# Substitutions in a nanobody modelled against a putative restriction endonuclease domain-containing protein

Target, from Bacteroidota (possibly one domain of the protein): MATQIQKRLFTVAEYHKMGEVGILPERGVELINGEIIEMSPIGSKHAKVVKKLNKMLGKIFGDEAIISIQDPIIANDLSEPEPDVAVLKYRADFYEDELPHGEDVLLIIEVADTTLVYDSKVKLPLYAASGIPECWVIDLRKKEIQVYWQADDNAYRYLELFHLEDAIHAKTINLELSVAEIFG

Starting nanobody (VHH): QVQLQESGGGLVQPGGSLRLSCAASGFSFAYHTMSWVRQAPGEGREWVSDITWYSGRTYYADSVKGRFTIARDNVKNTLYLLMDSLKSDDTAVYYCARSNVTSLDRNDFAYWGQGTQVTVSS

This is the structural model for those sequences.
């Protein structure tokens, strides 16, 4: 039997300990399936879409939810992703004592330019397994929005595509947005 | 805090007309679908009409189609219901309503005004 080289996977607890002792950068990393992933700097088109979503969602949700921008969530014991946008169930303490978990998340939005395959093949299965009911992937290159919903094990059962002329209707919450306004 | 205040109700003869208004404050009115709901004496609440924020599409219960018109003014933060050809069956308290955005049920109205009475009698 050939010896297989094994990766030493890290837990969320170990990842936090690394952060506490100062061996990780404060930003630009995430923990995915036990591996520390270094994120590329974001471009101006990516940043614009995140700012527009922050403004629009903040107006729409008001005090009915918390809009999390590029902050961590705990997806499982081995994963702490930093989604571009997360809509969280409202809590008066703003998750002061513990980061949000999958059950706290109503919607994830990822903005993709060069990361579309990674977001679709790695992050979507992770979000589905966490029980997050709906996830959007905004494709900056095609100017297209993929809406995934109904988590079933490690996949979403349904996908719908929206283009510049469309209004998006979320599938699991009462949210409607103009695609043209998002990209504007 | 969300505030909804209806006005414009009154007593009217069958075949008459009324215009209801709802002043809204405490939220970004222009970003919310708004609804009219009514409650007749001894009855449950009945959905009457919706108007969406993103396209201004309007939807009506079958009982009011062709007679009622919902409208909104996003500058004045005001919702309207124009009621024509009123019937005695339209007698009810009319409420301006808005759903919670996080609700899985899009018709789960979490915010209501105090209502305005419409009475249609011969």
């Amino acid at each position: 039997m050939a010896t297989q080289i094994q990766k030493r996977l890290f837990t969320v607890a170990e990842y936090h300990k690394m952060g506490e002792v100062g061996i990780l950068p404060e930003r630009g990393v995430e923990l995915i399936n036990g591996e520390i992933i270094e994120m590329s700097p974001i471009g101006s088109k990516h940043a614009k879409v995140v700012k527009k979503l922050n403004k629009m969602l903040g107006k729409i949700f008001g005090d009915e939810a918390i809009i999390s921008i590029q902050d961590p969530i705990i997806a499982n014991d081995l994963s702490e992703p930093e989604p571009d946008v997360a809509v969280l169930k409202y809590r008066a303490d703003f998750y002061e004592d513990e980061l949000p978990h999958g059950e706290d998340v109503l919607l994830i939005i990822e903005v993709a330019d060069t990361t579309l395959v990674y977001d679709s093949k790695v992050k979507l299965p992770l979000y589905a397994a966490s029980g997050i009911p709906e996830c959007w992937v905004i494709d900056l290159r095609k100017k297209e929005i993929q809406v995934y919903w109904q988590a079933d094990d490690n996949a979403y059962r349904y996908l719908e595509l929206f283009h510049l002329e469309d209004a998006i209707h979320a599938k699991t919450i009462n949210l409607e947005l103009s695609v043209a306004e998002i990209f504007g | 805090q969300v505030q909804l205040q209806e006005s414009g109700g009154g007593l009217v003869q069958p075949g008459g007309s009324l215009r209801l208004s709802c002043a809204a404050s405490g939220f970004s009115f222009a970003y919310h679908t708004m609804s009219w709901v009514r409650q007749a004496p001894g009855e449950g609440r009945e959905w009457v009409s919706d108007i969406t924020w993103y396209s201004g599409r309007t939807y009506y219960a079958d009982s009011v189609k062709g007679r009622f018109t919902i409208a909104r003014d996003n500058v004045k933060n005001t919702l309207y219901l124009l009621m024509d050809s009123l019937k005695s069956d339209d007698t009810a308290v009319y409420y301006c309503a808005r759903s919670n955005v996080t609700s899985l049920d899009r018709n789960d109205f979490a915010y209501w005004g105090q209502g305005t009475q419409v009475t249609v009698s011969s």

The site combines a target helix bearing Lys59, Ile60 and Phe61, the adjoining loop at Glu64, and a stretch of strand and loop from Ala167 to Ser178. Numbering runs sequentially along each chain rather than by an antibody scheme. Below, residues belong to the nanobody unless attributed to the target.

All structures and outcomes described here are computed, and binding has not been measured. Each step modifies the template, the best design up to that point, and is compared with it.

## 1. Asn100 to Ser, Leu104 to Gln

With Asn100 to Ser and Leu104 to Gln in CDR3, predicted affinity rises, and the variant becomes the template. Asn100 only grazes target Glu64 and Asn174, whereas Ser100 hydrogen-bonds to both, using its backbone for the latter. Gln104 keeps leucine's contact with target Thr172 and adds a hydrogen bond to the backbone of target Lys171. Ser103 also pairs its backbone with that of target Asn174. Neither substitution can be credited alone.

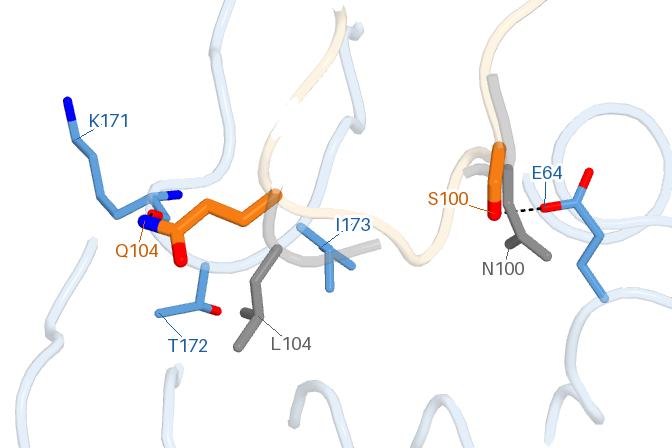
Leu104 to Gln and Asn100 to Ser near target Glu64, Lys171 and Thr172, with old side chains gray, new ones orange and target residues blue. Only one of the repeated predictions is pictured each time, with dashes for its possible hydrogen bonds; the text goes by what most predictions agree on, which may be fewer bonds.

## 2. Trp53 to Gly

Trp53 to Gly in CDR2 leaves predicted affinity about level, and the template stands. The indole's contact with target Ile60 disappears, but the backbones of Tyr54 and Ser55 gain hydrogen bonds to target Glu176, and Tyr31 gains one to target Glu181. These may offset the lost packing.

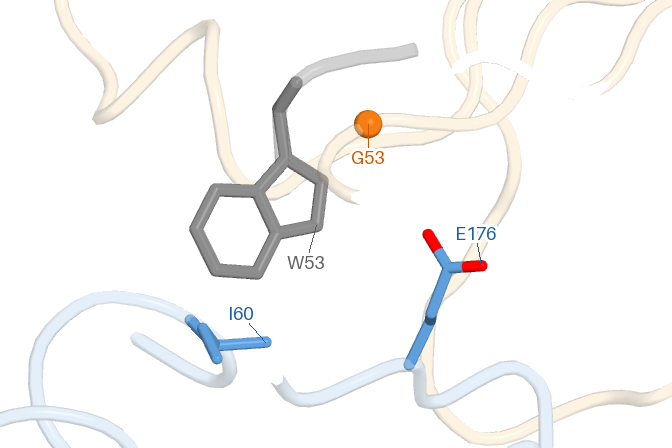
Trp53 to Gly beside target Ile60 and Glu176.

## 3. Tyr31 to Thr, Tyr111 to Thr

The pairing of Tyr31 to Thr in CDR1 with Tyr111 to Thr in CDR3 is disfavored by the calculation. Tyr31 rests against target Lys59 and Ile60, and Tyr111 against target Glu64; the threonines seem too short to replace them. The salt bridge from Arg98 to target Glu64 is also lost.

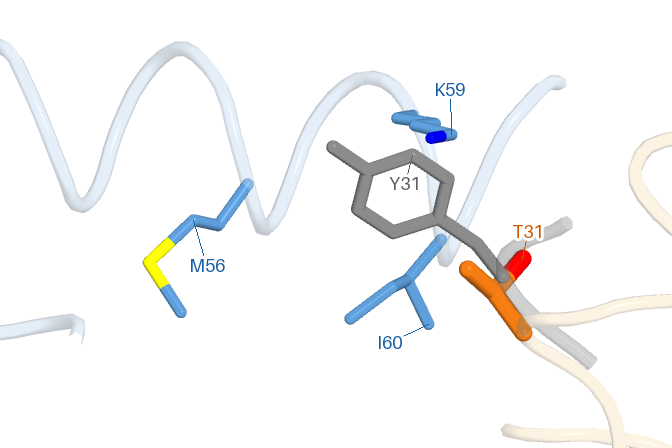
Tyr31 to Thr beside target Met56, Lys59 and Ile60.

## 4. Tyr54 to Val

Tyr54 to Val in CDR2 improves the modelled interface and is carried forward. Tyrosine leans on target Ala167, while valine lies along target Glu176, Leu177 and Ser178. A compact, branched side chain probably fits this strand more closely.

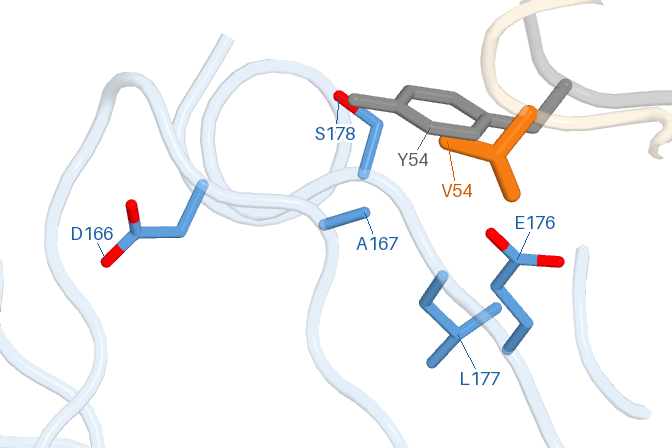
Tyr54 to Val with target Ala167, Glu176, Leu177 and Ser178.

## 5. Gln104 to Leu

On changing Gln104 to Leu, predicted affinity falls sharply. Leucine extends the contact from target Thr172 to target Ile173 and Asn174, yet Ser103 loses its backbone pairing and Trp53 leaves target Ile60. The extra packing may come at the expense of how the loops sit in this template.

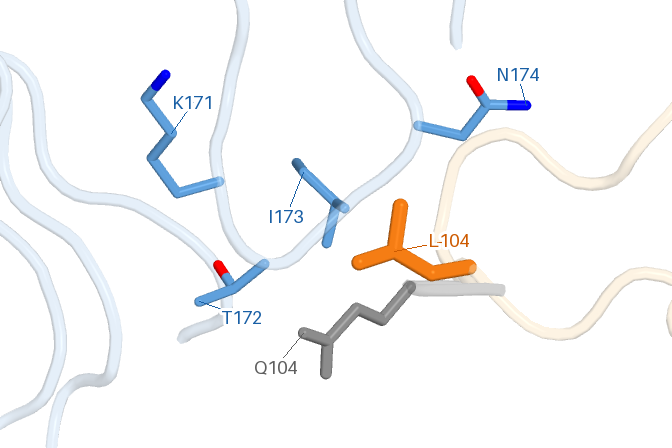
Gln104 to Leu against target Lys171 through Asn174.

## 6. Val54 to Asn

Val54 to Asn is strongly disfavored by the calculation. Asparagine gains a hydrogen bond to the backbone of target Leu177 but gives up contact with target Ser178. That bond may not repay the cost of stripping water from the amide.

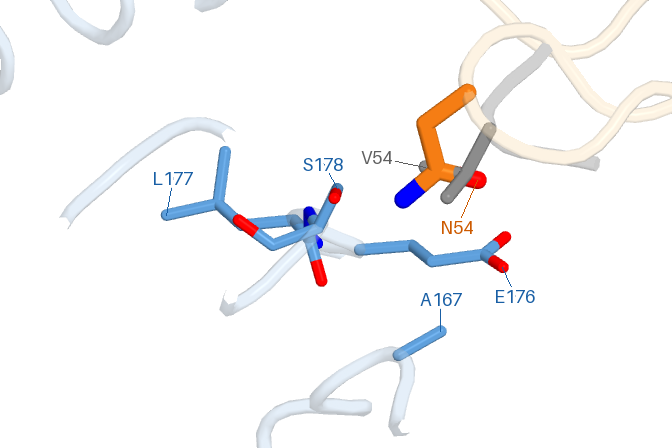
Val54 to Asn with target Glu176, Leu177 and Ser178.

## 7. Thr52 to His, Ser100 to Asn, Gln104 to Phe

Together, Thr52 to His, Ser100 to Asn and Gln104 to Phe make predicted affinity fall steeply. The nanobody can no longer be placed reliably, so its new contacts are unknown. All three side chains grow, and the Ser100 hydroxyl that bonds to target Glu64 is removed, but the cause cannot be assigned.

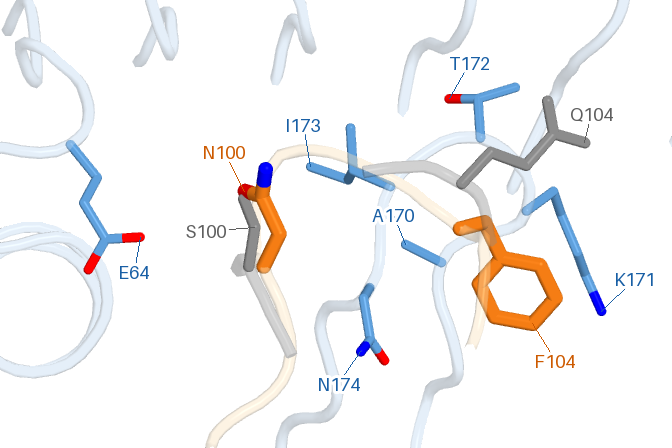
Gln104 to Phe and Ser100 to Asn near target Glu64, Thr172 and Asn174.

## 8. His32 to Ala, Val101 to Pro, Gln104 to Leu

With His32 to Ala, Val101 to Pro and Gln104 to Leu, the modelled interface deteriorates. His32 in CDR1 touches target Ile60 and hydrogen-bonds to its backbone; alanine does neither. Pro101 still covers target Ile60 and Phe61 but, lacking an amide hydrogen, cannot donate a backbone bond to target Glu64. Leu104 packs as in step 5, and Ser103 again loses its pairing.

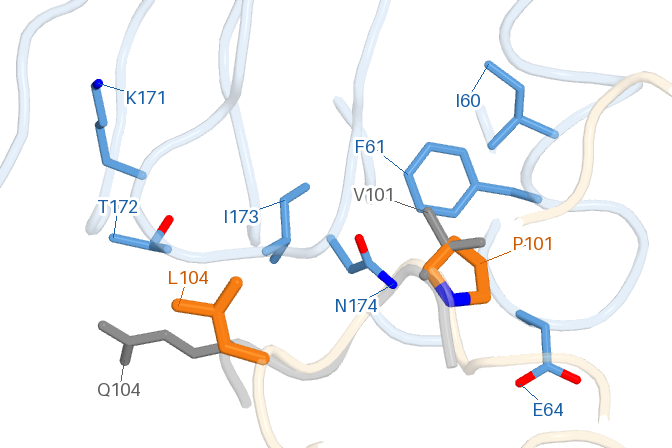
Val101 to Pro and Gln104 to Leu with target Ile60, Phe61, Glu64 and Thr172.

## 9. Tyr31 to Phe, His32 to Ala, Val101 to Pro

Combining Tyr31 to Phe, His32 to Ala and Val101 to Pro lowers predicted affinity. Phe31 preserves the ring's packing and also reaches target Met56. The hydrogen bonds from His32 to target Ile60 and from Val101 to target Glu64 vanish again, as does the Arg98 salt bridge, making these losses the likelier explanation.

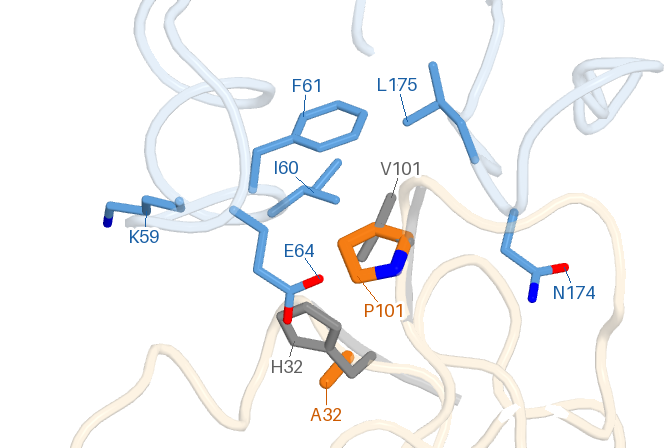
Val101 to Pro and His32 to Ala with target Ile60, Phe61 and Glu64.

## 10. Ser99 to Pro

Ser99 to Pro in CDR3 is disfavored by the calculation. Neither residue makes much contact with the target, but Ser103 loses its backbone pairing and Tyr111 leaves target Glu64. Proline may act indirectly, by restricting the loop's shape in this template.

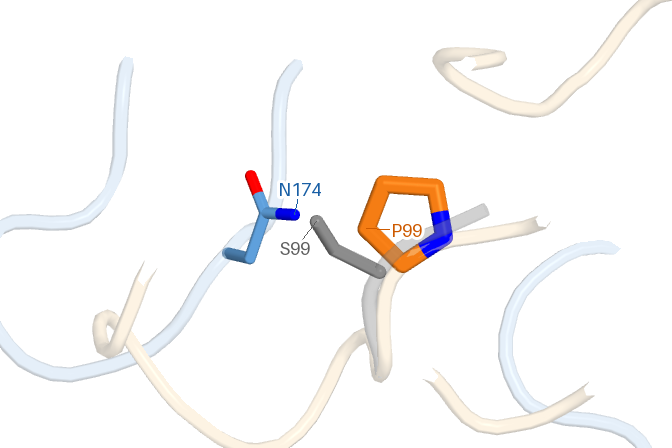
Ser99 to Pro near target Asn174.

## 11. Arg106 to Ala

Arg106 to Ala in CDR3 brings a large fall in predicted affinity, and the model finds no dependable binding position. Arginine only brushes target Asn174, so direct contacts do not explain the result. It may support the conformation of CDR3.

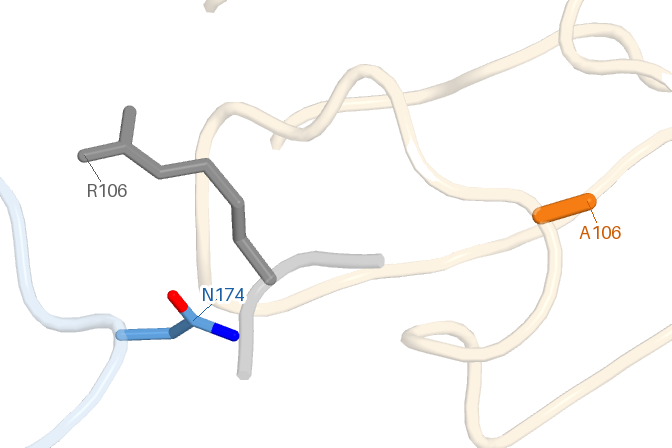
Arg106 to Ala near target Asn174, with the variant laid onto the template's pose.

## 12. Ser28 to Pro, Gln104 to Leu

Under Ser28 to Pro and Gln104 to Leu, the modelled interface deteriorates markedly. In CDR1, Pro28 meets target Lys59 just as serine does. The Ser103 and Trp53 losses of step 5 recur, so Leu104 could suffice to explain the decline.

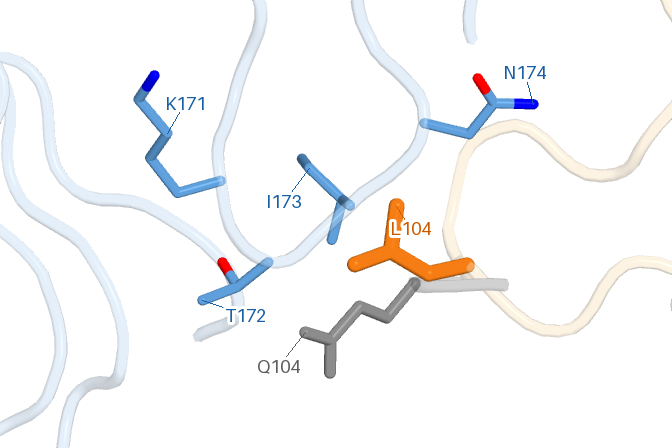
Gln104 to Leu beside target Thr172, Ile173 and Asn174.

## 13. Ser99 to Pro, Gln104 to Leu

When Ser99 to Pro accompanies Gln104 to Leu, predicted affinity falls. Pro99 stays at the fringe of the interface, and Leu104 spreads over target Thr172 through Asn174. As with either substitution alone, the Ser103 backbone pairing is lost, which may outweigh the added packing.

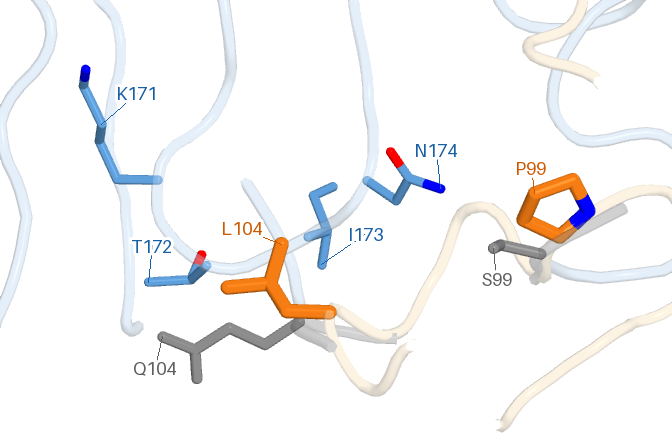
Gln104 to Leu and Ser99 to Pro with target Lys171 through Asn174.

## 14. Trp53 to Gly, Ser99 to Pro, Gln104 to Leu

The combination of Trp53 to Gly, Ser99 to Pro and Gln104 to Leu is favored by the calculation, and all three enter the template. Only Gly53 distinguishes this variant from step 13, so it makes the difference here, despite being neutral in step 2.

Tryptophan's contacts with target Ile60, Glu176 and Leu177 largely disappear. Tyr31 shifts from target Lys59 to target Leu177 and Glu181, hydrogen-bonding to the latter, while Leu104 makes its broader contact. Removing the indole plausibly lets the nanobody settle into a position that accommodates Pro99 and Leu104.

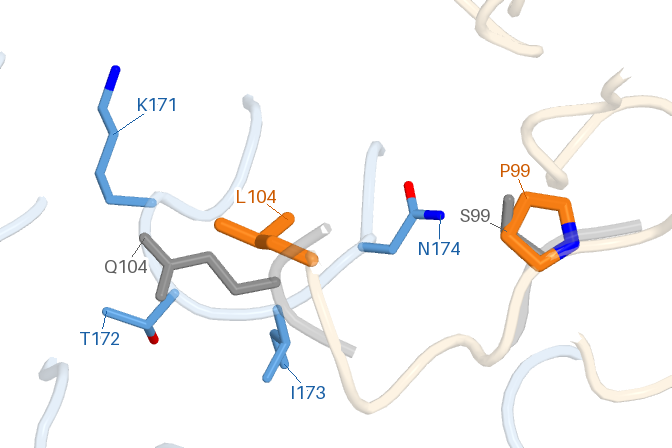
Gln104 to Leu and Ser99 to Pro beside target Thr172, Ile173 and Asn174.

## 15. Thr102 to Asn

Thr102 to Asn in CDR3 lowers predicted affinity greatly. Threonine nestles among target Phe61, Glu64 and Leu106. Asparagine trades that packing for a hydrogen bond to the backbone of target Glu64, and Ser100 loses its bond to the same residue. This partly nonpolar spot appears to suit threonine's methyl group better than an amide.

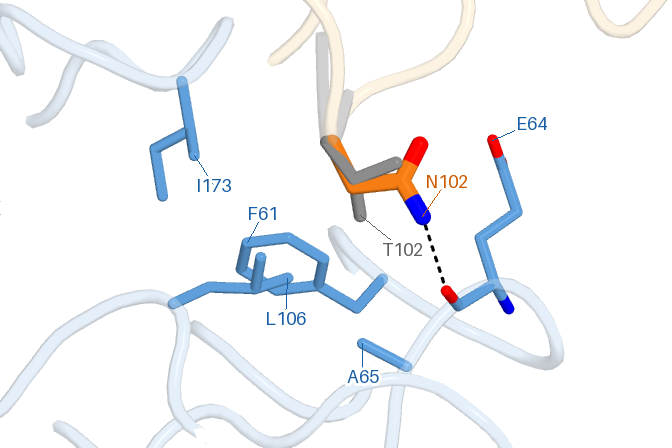
Thr102 to Asn with target Phe61, Glu64 and Leu106.

## 16. Ser55 to Phe

With Ser55 to Phe in CDR2, the modelled interface deteriorates. Serine hydrogen-bonds to target Glu176 through both backbone and hydroxyl. Phenylalanine instead lies against target Asp166 and Ala167, apparently a poor exchange.

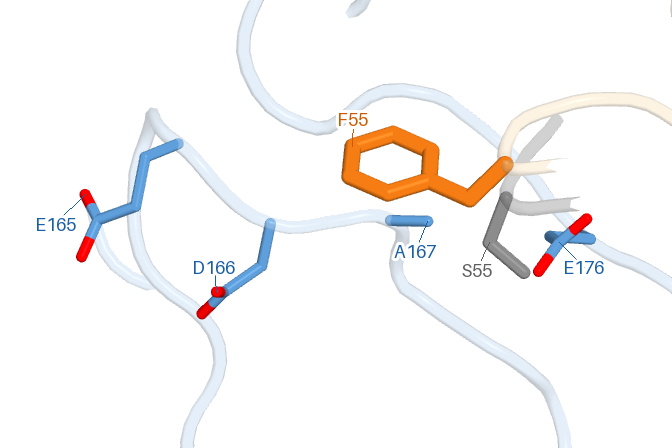
Ser55 to Phe with target Asp166, Ala167 and Glu176.

## The final design and what the target favors

The best design overall is that of step 14: QVQLQESGGGLVQPGGSLRLSCAASGFSFAYHTMSWVRQAPGEGREWVSDITGVSGRTYYADSVKGRFTIARDNVKNTLYLLMDSLKSDDTAVYYCARPSVTSLDRNDFAYWGQGTQVTVSS

It carries Gly53, Val54, Pro99 and Ser100, with position 104 back at its starting leucine. Its predicted affinity is far above that of the start, and its interface is modelled with confidence.

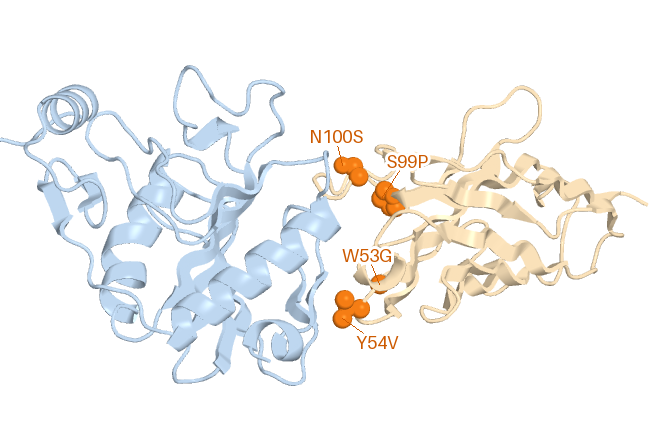
The final complex, with the target pale blue, the nanobody pale orange and side chains that differ from the start as orange spheres.

The predictions favor a CDR3 with compact side chains, Val101 and Thr102, on the nonpolar patch of target Ile60, Phe61 and Leu106. Arg98 and Ser100 supply charged and polar partners for target Glu64, and the Val101 backbone bonds to target Glu64 and Asn174. In CDR1, the rings of Tyr31 and His32 cover the target helix. Along the target strand around Glu176, CDR2 fares best with a small nonpolar residue at 54 and a small hydrogen-bonding one at 55.

The calculation disfavors asparagine at 54 or 102, phenylalanine at 55, alanine at 106, and combinations that strip the CDR1 rings. Pro99 and Leu104 are favored only in the variant that also has Gly53, so these positions are best judged together.